Side-chain swaps in a minibinder against Sutterella integration host factor subunit beta

Target, integration host factor subunit beta: MSDTTECRMVTGGEIADELSDAFPDIPTSKARDAFRTILHAMQNALIRGDRIEIRGFGSFAPRYRQGGMRRNPRSGEKVYAPARWVVIFRAGKDLREAIDARTERKA

Starting minibinder, 77 residues: MKESKLKIKGTKEEVALQLEAAKLFFIKLIEQQEDFSEDEIELIKKVLKRKFKEKMKELKKQPKNGEFSVTLRIKIS

Folding the sequences together gives this model.
């Protein structure tokens, strides 16, 4: 289990709230059940260190990020970030080519 | 190598709802990525939304009878 850091991949409350907002005609309990089913499958795989791959898109994998000073990507200011597990996305070939093509056009 | 699949089963409505939940879950993960610019994040999110929209269209084309399922592949390495 986690012994020194919080595993904060996705909070259950955030998704359940957004799902209820997106589908106002569906009872909140049904939205929570759908979310719980998906969250349990995905988070359990990631907590075990498994990789989640979406065919033709990319993959998500857990990575332990050591603590230290990190630059805030929004403000540019350095802040201390404690060690924790994060989820890293790696784009698959087709998506990576689309990203590279867009960057090349901007350059 | 062990390949795991996430099977979403249920009525058409239940499968559609779970598919949307999965989309939101992955969108949240993508928004947490630090190695991509804001423009890249928006592109990645757009592509993800399109893939799930296509899955939803495929679900809607299926007959109304019986159980429905969608498979998401999960590789364990």

The site is broad and largely hydrophobic. The binder's first helix lies across target Leu19, Phe23, Phe35, Ile38, Met42 and Phe60, its second helix covers target Phe57, Phe89, Leu95 and Ile99, and its C-terminal strand runs beside target Arg51 and Glu53. All structures and binding effects here are computed, and experiments would be needed to confirm them. Swaps always refer to the binder, and each mutant is built on and compared with the working design, the best so far.

The mutant combining p.Leu6Val, p.Glu14Asp, p.Leu17Met and p.Glu40Gln is predicted to grip the target no more or less tightly than before. Binder Asp14 forms a salt bridge with target Lys30, and binder Met17 reaches that lysine but leaves target Leu19 and Ala34. Binder Val6 loses target Met42, while binder Gln40 adds target Thr103. Gains and losses may cancel, and the starting design stays.

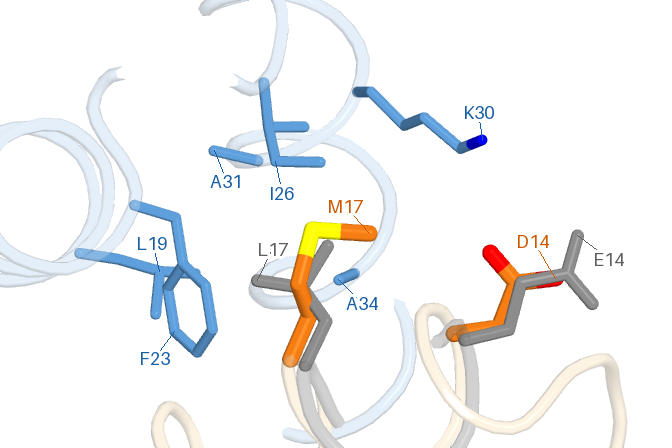
Swaps p.Leu17Met and p.Glu14Asp near target Phe23, Ile26 and Lys30, with old side chains gray, new ones orange and target residues blue. The close-ups each come from a single predicted structure, whose polar contacts are dashed; the description keeps to bonds found in a majority of the models.

Applying p.Ile30Val and p.Val47Lys yields a binder of equivalent predicted strength. Both positions, one on each helix, lose target Phe57, while binder Phe25 gains target Gln43 and Leu46, perhaps in compensation. Neither swap is kept.

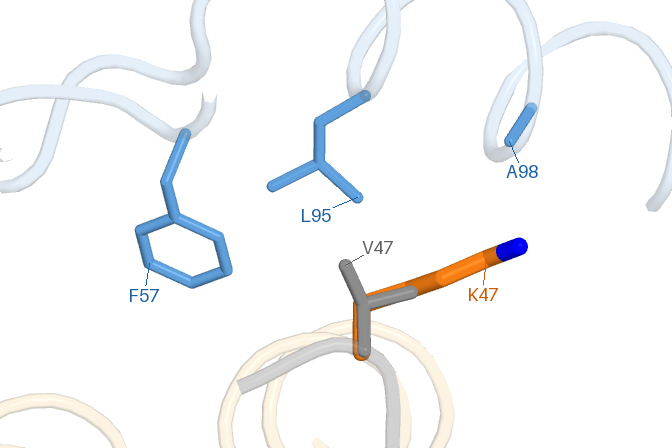
Swap p.Val47Lys beside target Phe57, Leu95 and Ala98.

With p.Arg73Asp, the binder is predicted to outperform the working design. The loop arginine only grazes target Glu53, whereas aspartate rests against target Arg55 and shares a backbone hydrogen bond with it. The backbone pairing of binder Lys75 shifts from target Arg51 to Glu53. Removing a positive charge near a target arginine may let the strands align better. The swap is carried forward.

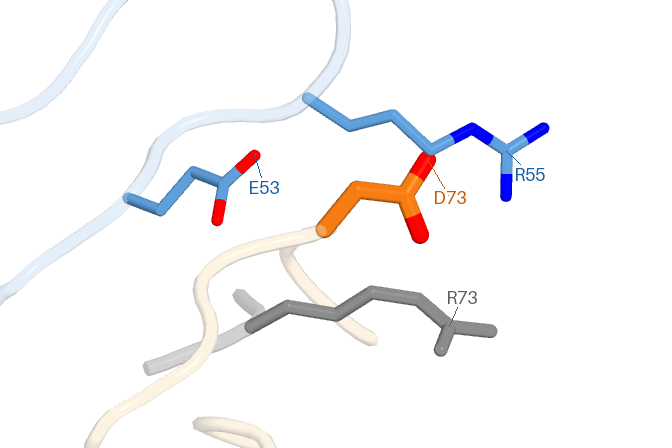
Swap p.Arg73Asp beside target Glu53 and Arg55.

The p.Ala22Met mutant's modelled grip is about the same as before. Methionine extends from the first helix onto target Ile38, which alanine scarcely reaches, but binder Ile8 loses that residue. One contact seems to replace another, and alanine stays.

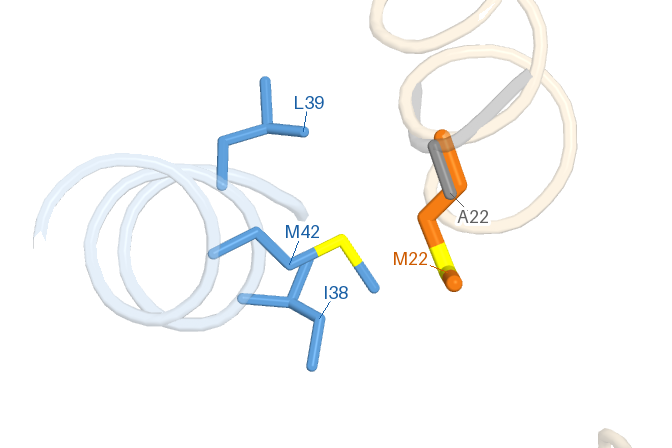
Swap p.Ala22Met near target Ile38, Leu39 and Met42.

Together, p.Gln18Asp and p.Ala21Trp yield a binder expected to match the working design. Binder Trp21 keeps target Leu19 and Phe35 and adds Gly12, Ile15 and Leu39, while binder Asp18 trades target Ala34 for Phe35. The broader packing brings no net benefit in this pairing, which is dropped.

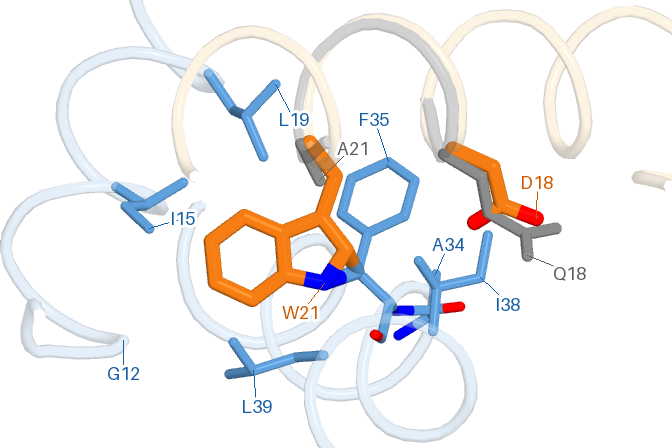
Swaps p.Ala21Trp and p.Gln18Asp among target Ile15, Leu19, Phe35 and Ile38.

The mutant carrying p.Leu17Ile, p.Asp35Glu, p.Phe36Tyr and p.Thr71Asn is computed to outperform the working design. Binder Ile17 extends its hydrophobic packing to target Ala31 and Phe35. In the loop between the helices, binder Glu35 gains a salt bridge to target Arg90, and binder Tyr36 keeps its ring against target Phe89 while adding a hydrogen bond to that residue's backbone. Binder position 71 makes no lasting contact either way. All four swaps are kept, and none can be credited alone.

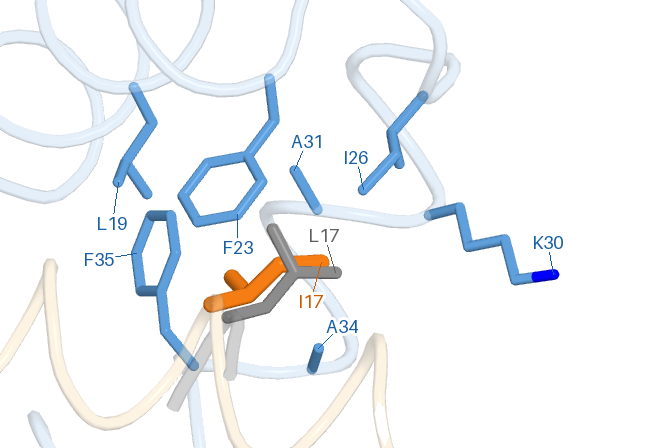
Swap p.Leu17Ile among target Phe23, Ile26, Ala31, Ala34 and Phe35.

With p.Ile8Glu and p.Gln18Val, the predicted grip is looser. Binder Glu8, on the first strand, gives up isoleucine's contact with target Ile38, and binder Val18 no longer reaches target Ala34. A charge may suit this nonpolar patch poorly, though either swap could be responsible. Both are discarded.

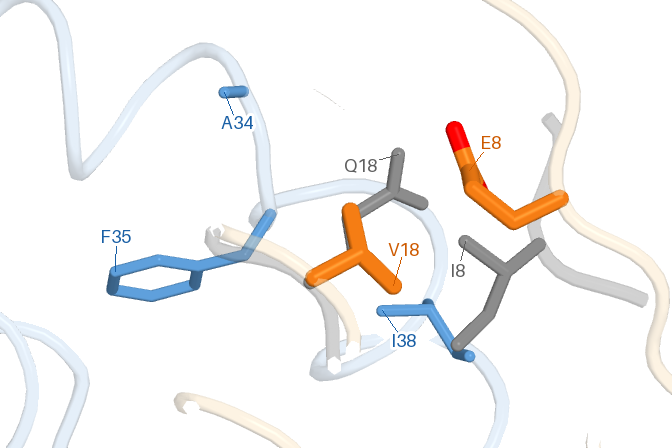
Swaps p.Gln18Val and p.Ile8Glu near target Ala34, Phe35 and Ile38.

Introducing p.Ile8Gln and p.Glu40Arg yields comparable predicted binding. Unlike glutamate, neutral glutamine at binder position 8 stays against target Ile38. Binder Arg40 adds a salt bridge to target Asp100 and a hydrogen bond to target Thr103, without evident net gain. The working design stands.

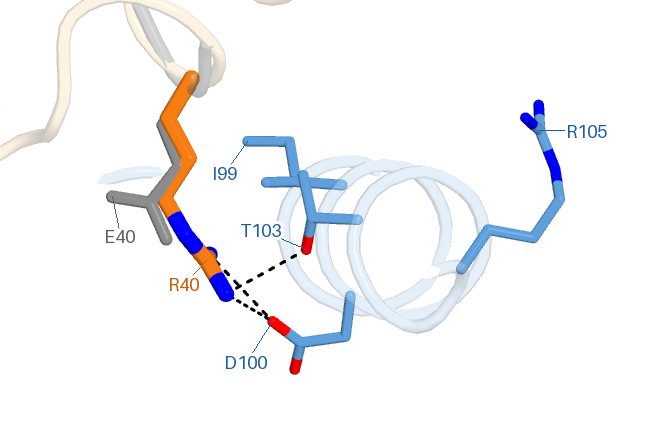
Swap p.Glu40Arg near target Ile99, Asp100 and Thr103.

With p.Met1Gly and p.Lys28Arg, the binder is expected to outperform the working design. Binder Arg28, on the first helix, keeps target Val10, loses Ile15 and restores a salt bridge to target Glu18 that lysine makes in the starting design. Binder position 1 has no stable contact, so the arginine is the likelier cause, although it is not tested alone. Both are carried forward.

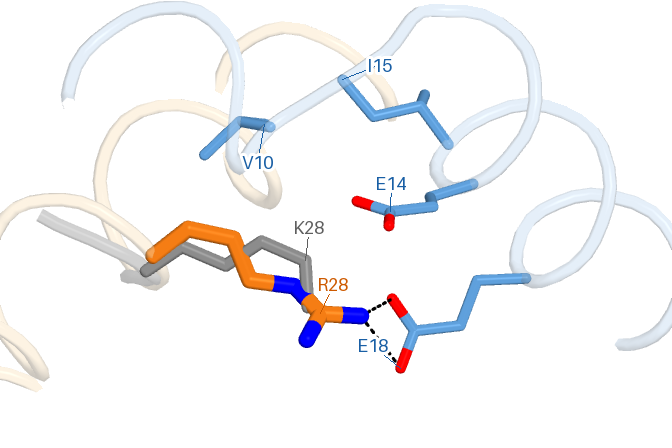
Swap p.Lys28Arg near target Val10, Ile15 and Glu18.

The p.Glu40Gln mutant's computed grip is neither tighter nor looser. This second-helix position stays against target Ile99 and gains a hydrogen bond to target Thr103, which may be worth little in competition with water. Glutamate remains.

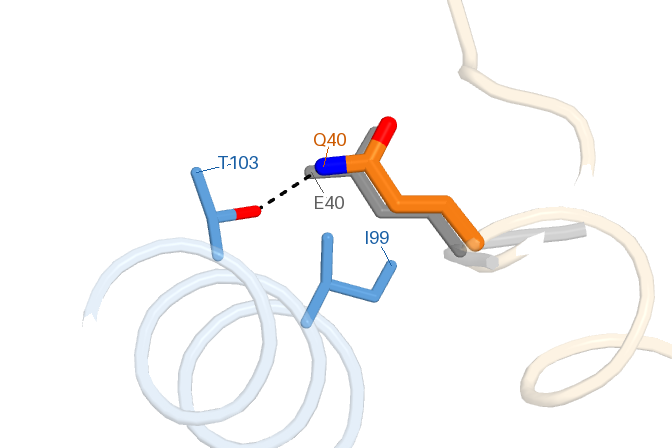
Swap p.Glu40Gln beside target Ile99 and Thr103.

Applying p.Arg50Lys yields an equivalent binder in the prediction. Neither side chain engages the target steadily from this second-helix position, and the charge is conserved. Arginine stays.

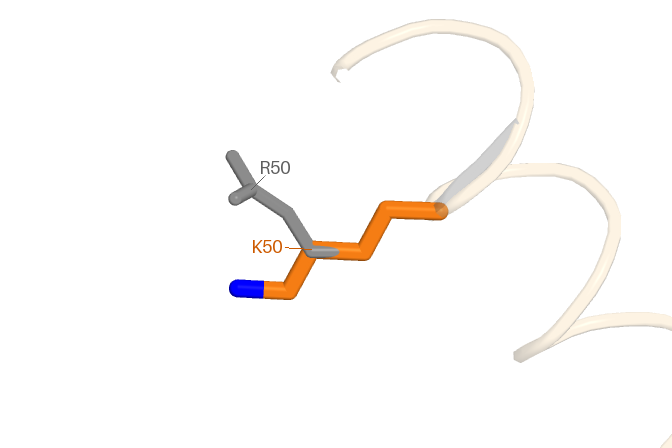
Swap p.Arg50Lys, with no target residue near enough to draw.

The p.Asp39Pro mutant is predicted to perform like the working design and is not kept. Proline, near the start of the second helix, removes a salt bridge to target Lys106, while binder Asp73 regains packing against target Arg55. That bridge appears dispensable.

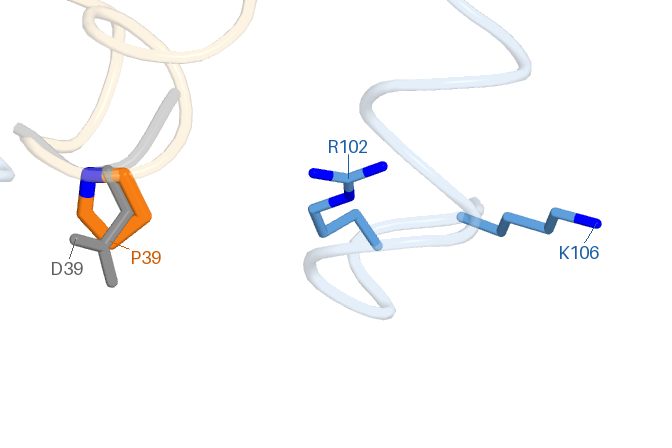
Swap p.Asp39Pro near target Arg102 and Lys106.

With p.Glu40Gln and p.Val47Arg, the modelled grip is essentially unchanged. Binder Gln40 again bonds to target Thr103, and binder Arg47 preserves valine's contacts with target Phe57 and Leu95, probably through its aliphatic stem. Neither is adopted.

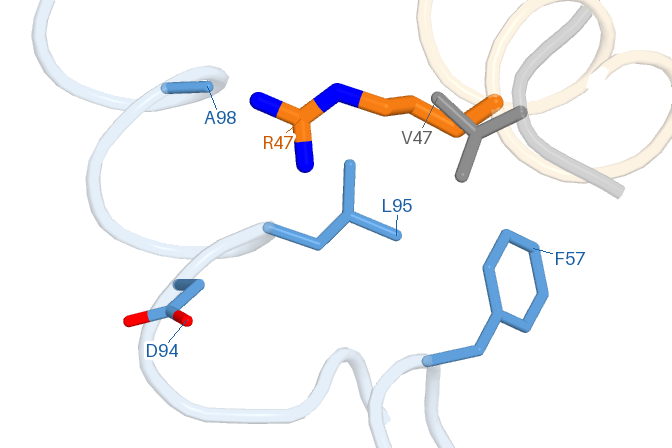
Swap p.Val47Arg near target Phe57, Asp94 and Leu95.

Combining p.Glu20Asn and p.Glu38Ile yields similar expected affinity. The shorter binder Asn20 lets go of target Leu19 and Phe23, while binder Ile38 settles against target Arg74, which glutamate only brushes. The effects may offset each other, and the pair is set aside.

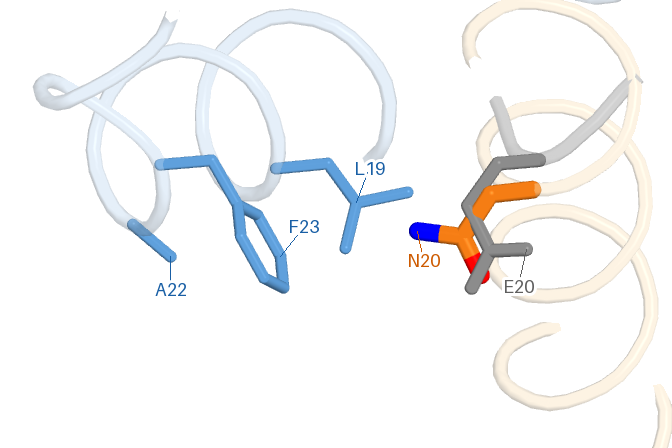
Swap p.Glu20Asn near target Leu19, Ala22 and Phe23.

The mutant with p.Leu24Gln, p.Phe25Tyr, p.Gln33Arg and p.Glu35Asp is predicted to underperform the working design by a wide margin. Binder Gln24 trades target Leu19 for Ile15, and binder Tyr25 loses target Leu46. Binder positions 33 and 36 both lose their hydrogen bonds to the backbone of target Phe89. Binder position 35, whose salt bridge has already lapsed, has no steady partner before or after. Polar groups on a hydrophobic face and a loosened loop are both plausible causes, and all four swaps are rejected.

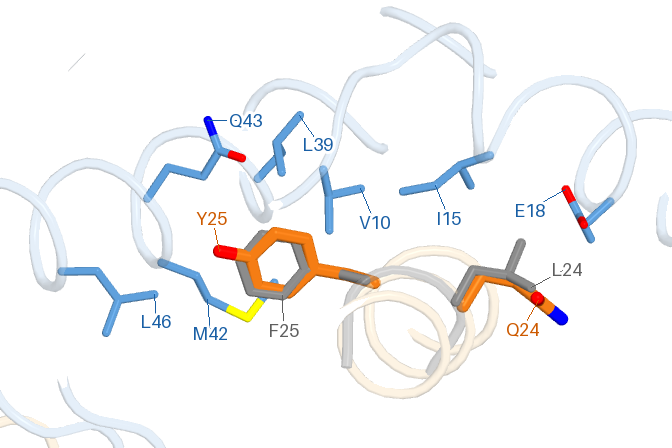
Swaps p.Phe25Tyr and p.Leu24Gln among target Ile15, Glu18, Leu39, Met42 and Leu46.

With p.Gln18Tyr, p.Glu20Gln, p.Leu29Tyr and p.Ile74Leu, the computed grip is looser. Binder Tyr29 packs more widely than leucine and hydrogen-bonds to target Gln43 and the backbone of target Val10. Binder Leu74 adds target Ile52, and binder Gln20 keeps the same partners. However, binder Tyr18 loses target Phe35, and binder Glu14, Ala16 and Ile17 also shed contacts. The bulky rings may displace the first helix, and the mutant is discarded.

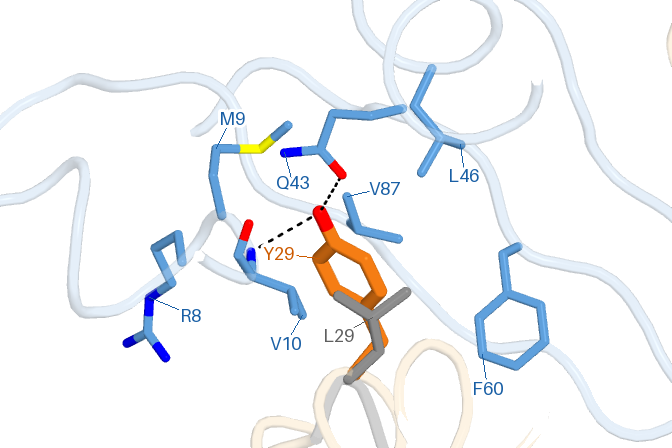
Swap p.Leu29Tyr among target Val10, Gln43, Phe60 and Val87.

Applying p.Ile30Leu yields a binder predicted to equal the working design. Late in the first helix, leucine keeps target Phe60 and exchanges Phe57 for Phe89, apparently an even trade of aromatic partners. Isoleucine stays.

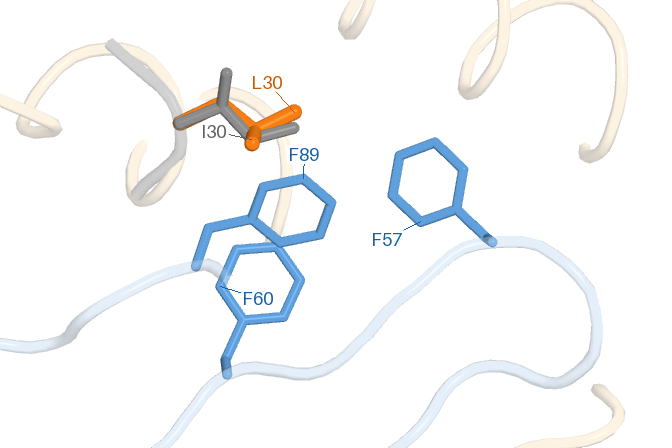
Swap p.Ile30Leu among target Phe57, Phe60 and Phe89.

The p.Ile44Val mutant is expected to perform like the working design. Though smaller, valine still reaches target Phe57, Phe89, Leu95 and Ile99 from the second helix, which may explain the tolerance. It is not adopted.

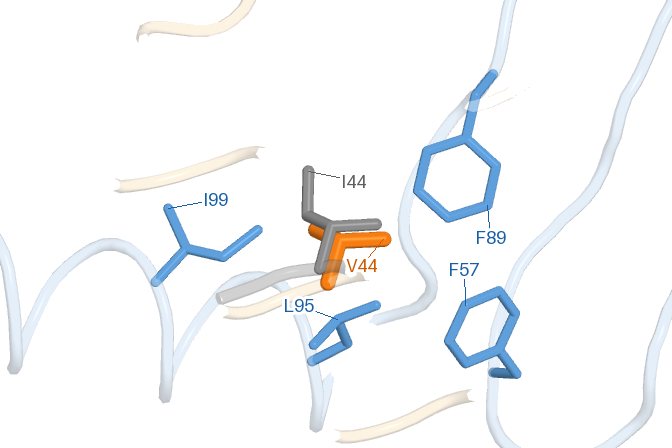
Swap p.Ile44Val among target Phe57, Phe89, Leu95 and Ile99.

With p.Glu13Tyr and p.Leu48Thr, the predicted grip is looser than before. Binder Tyr13, early in the first helix, gains target Phe23 and Asp25 but forfeits a salt bridge to target Lys30. Binder Thr48 still meets target Phe57, now with a polar side chain, and binder Lys46 comes close to the like-charged target Arg102. The Lys30 bridge also disappears in earlier neutral mutants, so its loss alone is an unlikely explanation. Neither swap is kept.

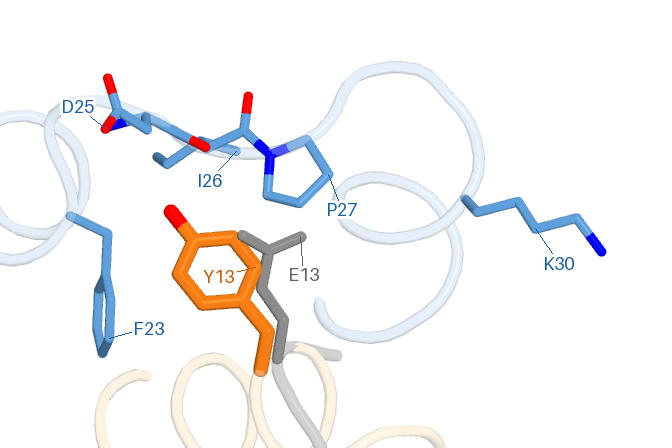
Swap p.Glu13Tyr near target Phe23, Asp25, Ile26 and Lys30.

The best design overall carries p.Met1Gly, p.Leu17Ile, p.Lys28Arg, p.Asp35Glu, p.Phe36Tyr, p.Thr71Asn and p.Arg73Asp. It is predicted to bind far better than the starting design, and its interface is modelled with confidence.

Final sequence: GKESKLKIKGTKEEVAIQLEAAKLFFIRLIEQQEEYSEDEIELIKKVLKRKFKEKMKELKKQPKNGEFSVNLDIKIS

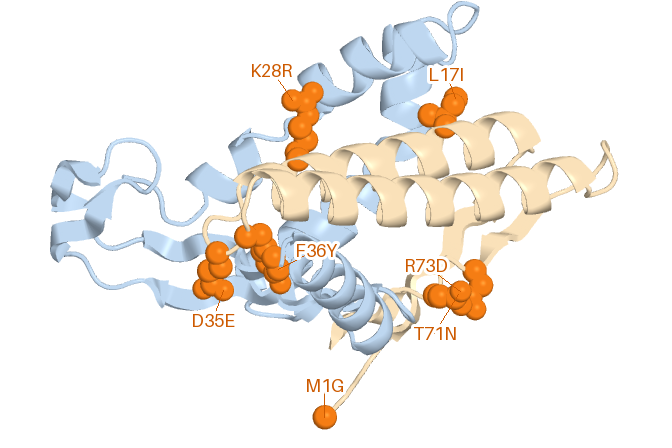
The final complex, with the target pale blue, the binder pale orange and side chains that differ from the start as orange spheres.

For this target, the predictions favor a hydrophobic binder face bordered by polar anchors. Binder Ile17, Leu24, Phe25, Phe26, Leu29 and Ile30 cover the surface running from target Leu19 and Phe23 to Met42 and Phe60, while binder Ile44 and Leu48 meet target Phe57. Similar aliphatic residues serve equally at binder positions 30 and 44. At the edges, the favored binder has Arg28 facing target Glu18, Gln33 and Tyr36 hydrogen-bonding to the backbone of target Phe89, and Asp73 beside target Arg55. Only that aspartate is shown to improve predicted binding on its own.

Binder positions 39, 40 and 47 accept quite different side chains, and extra contacts alone do not ensure a gain. Although the evidence comes from combined swaps, the predictions argue against an acidic residue at binder position 8, more polar residues at 24, 25 and 48, bulky rings at 13, 18 and 29, and changes that break the loop's hydrogen bonds to the target backbone.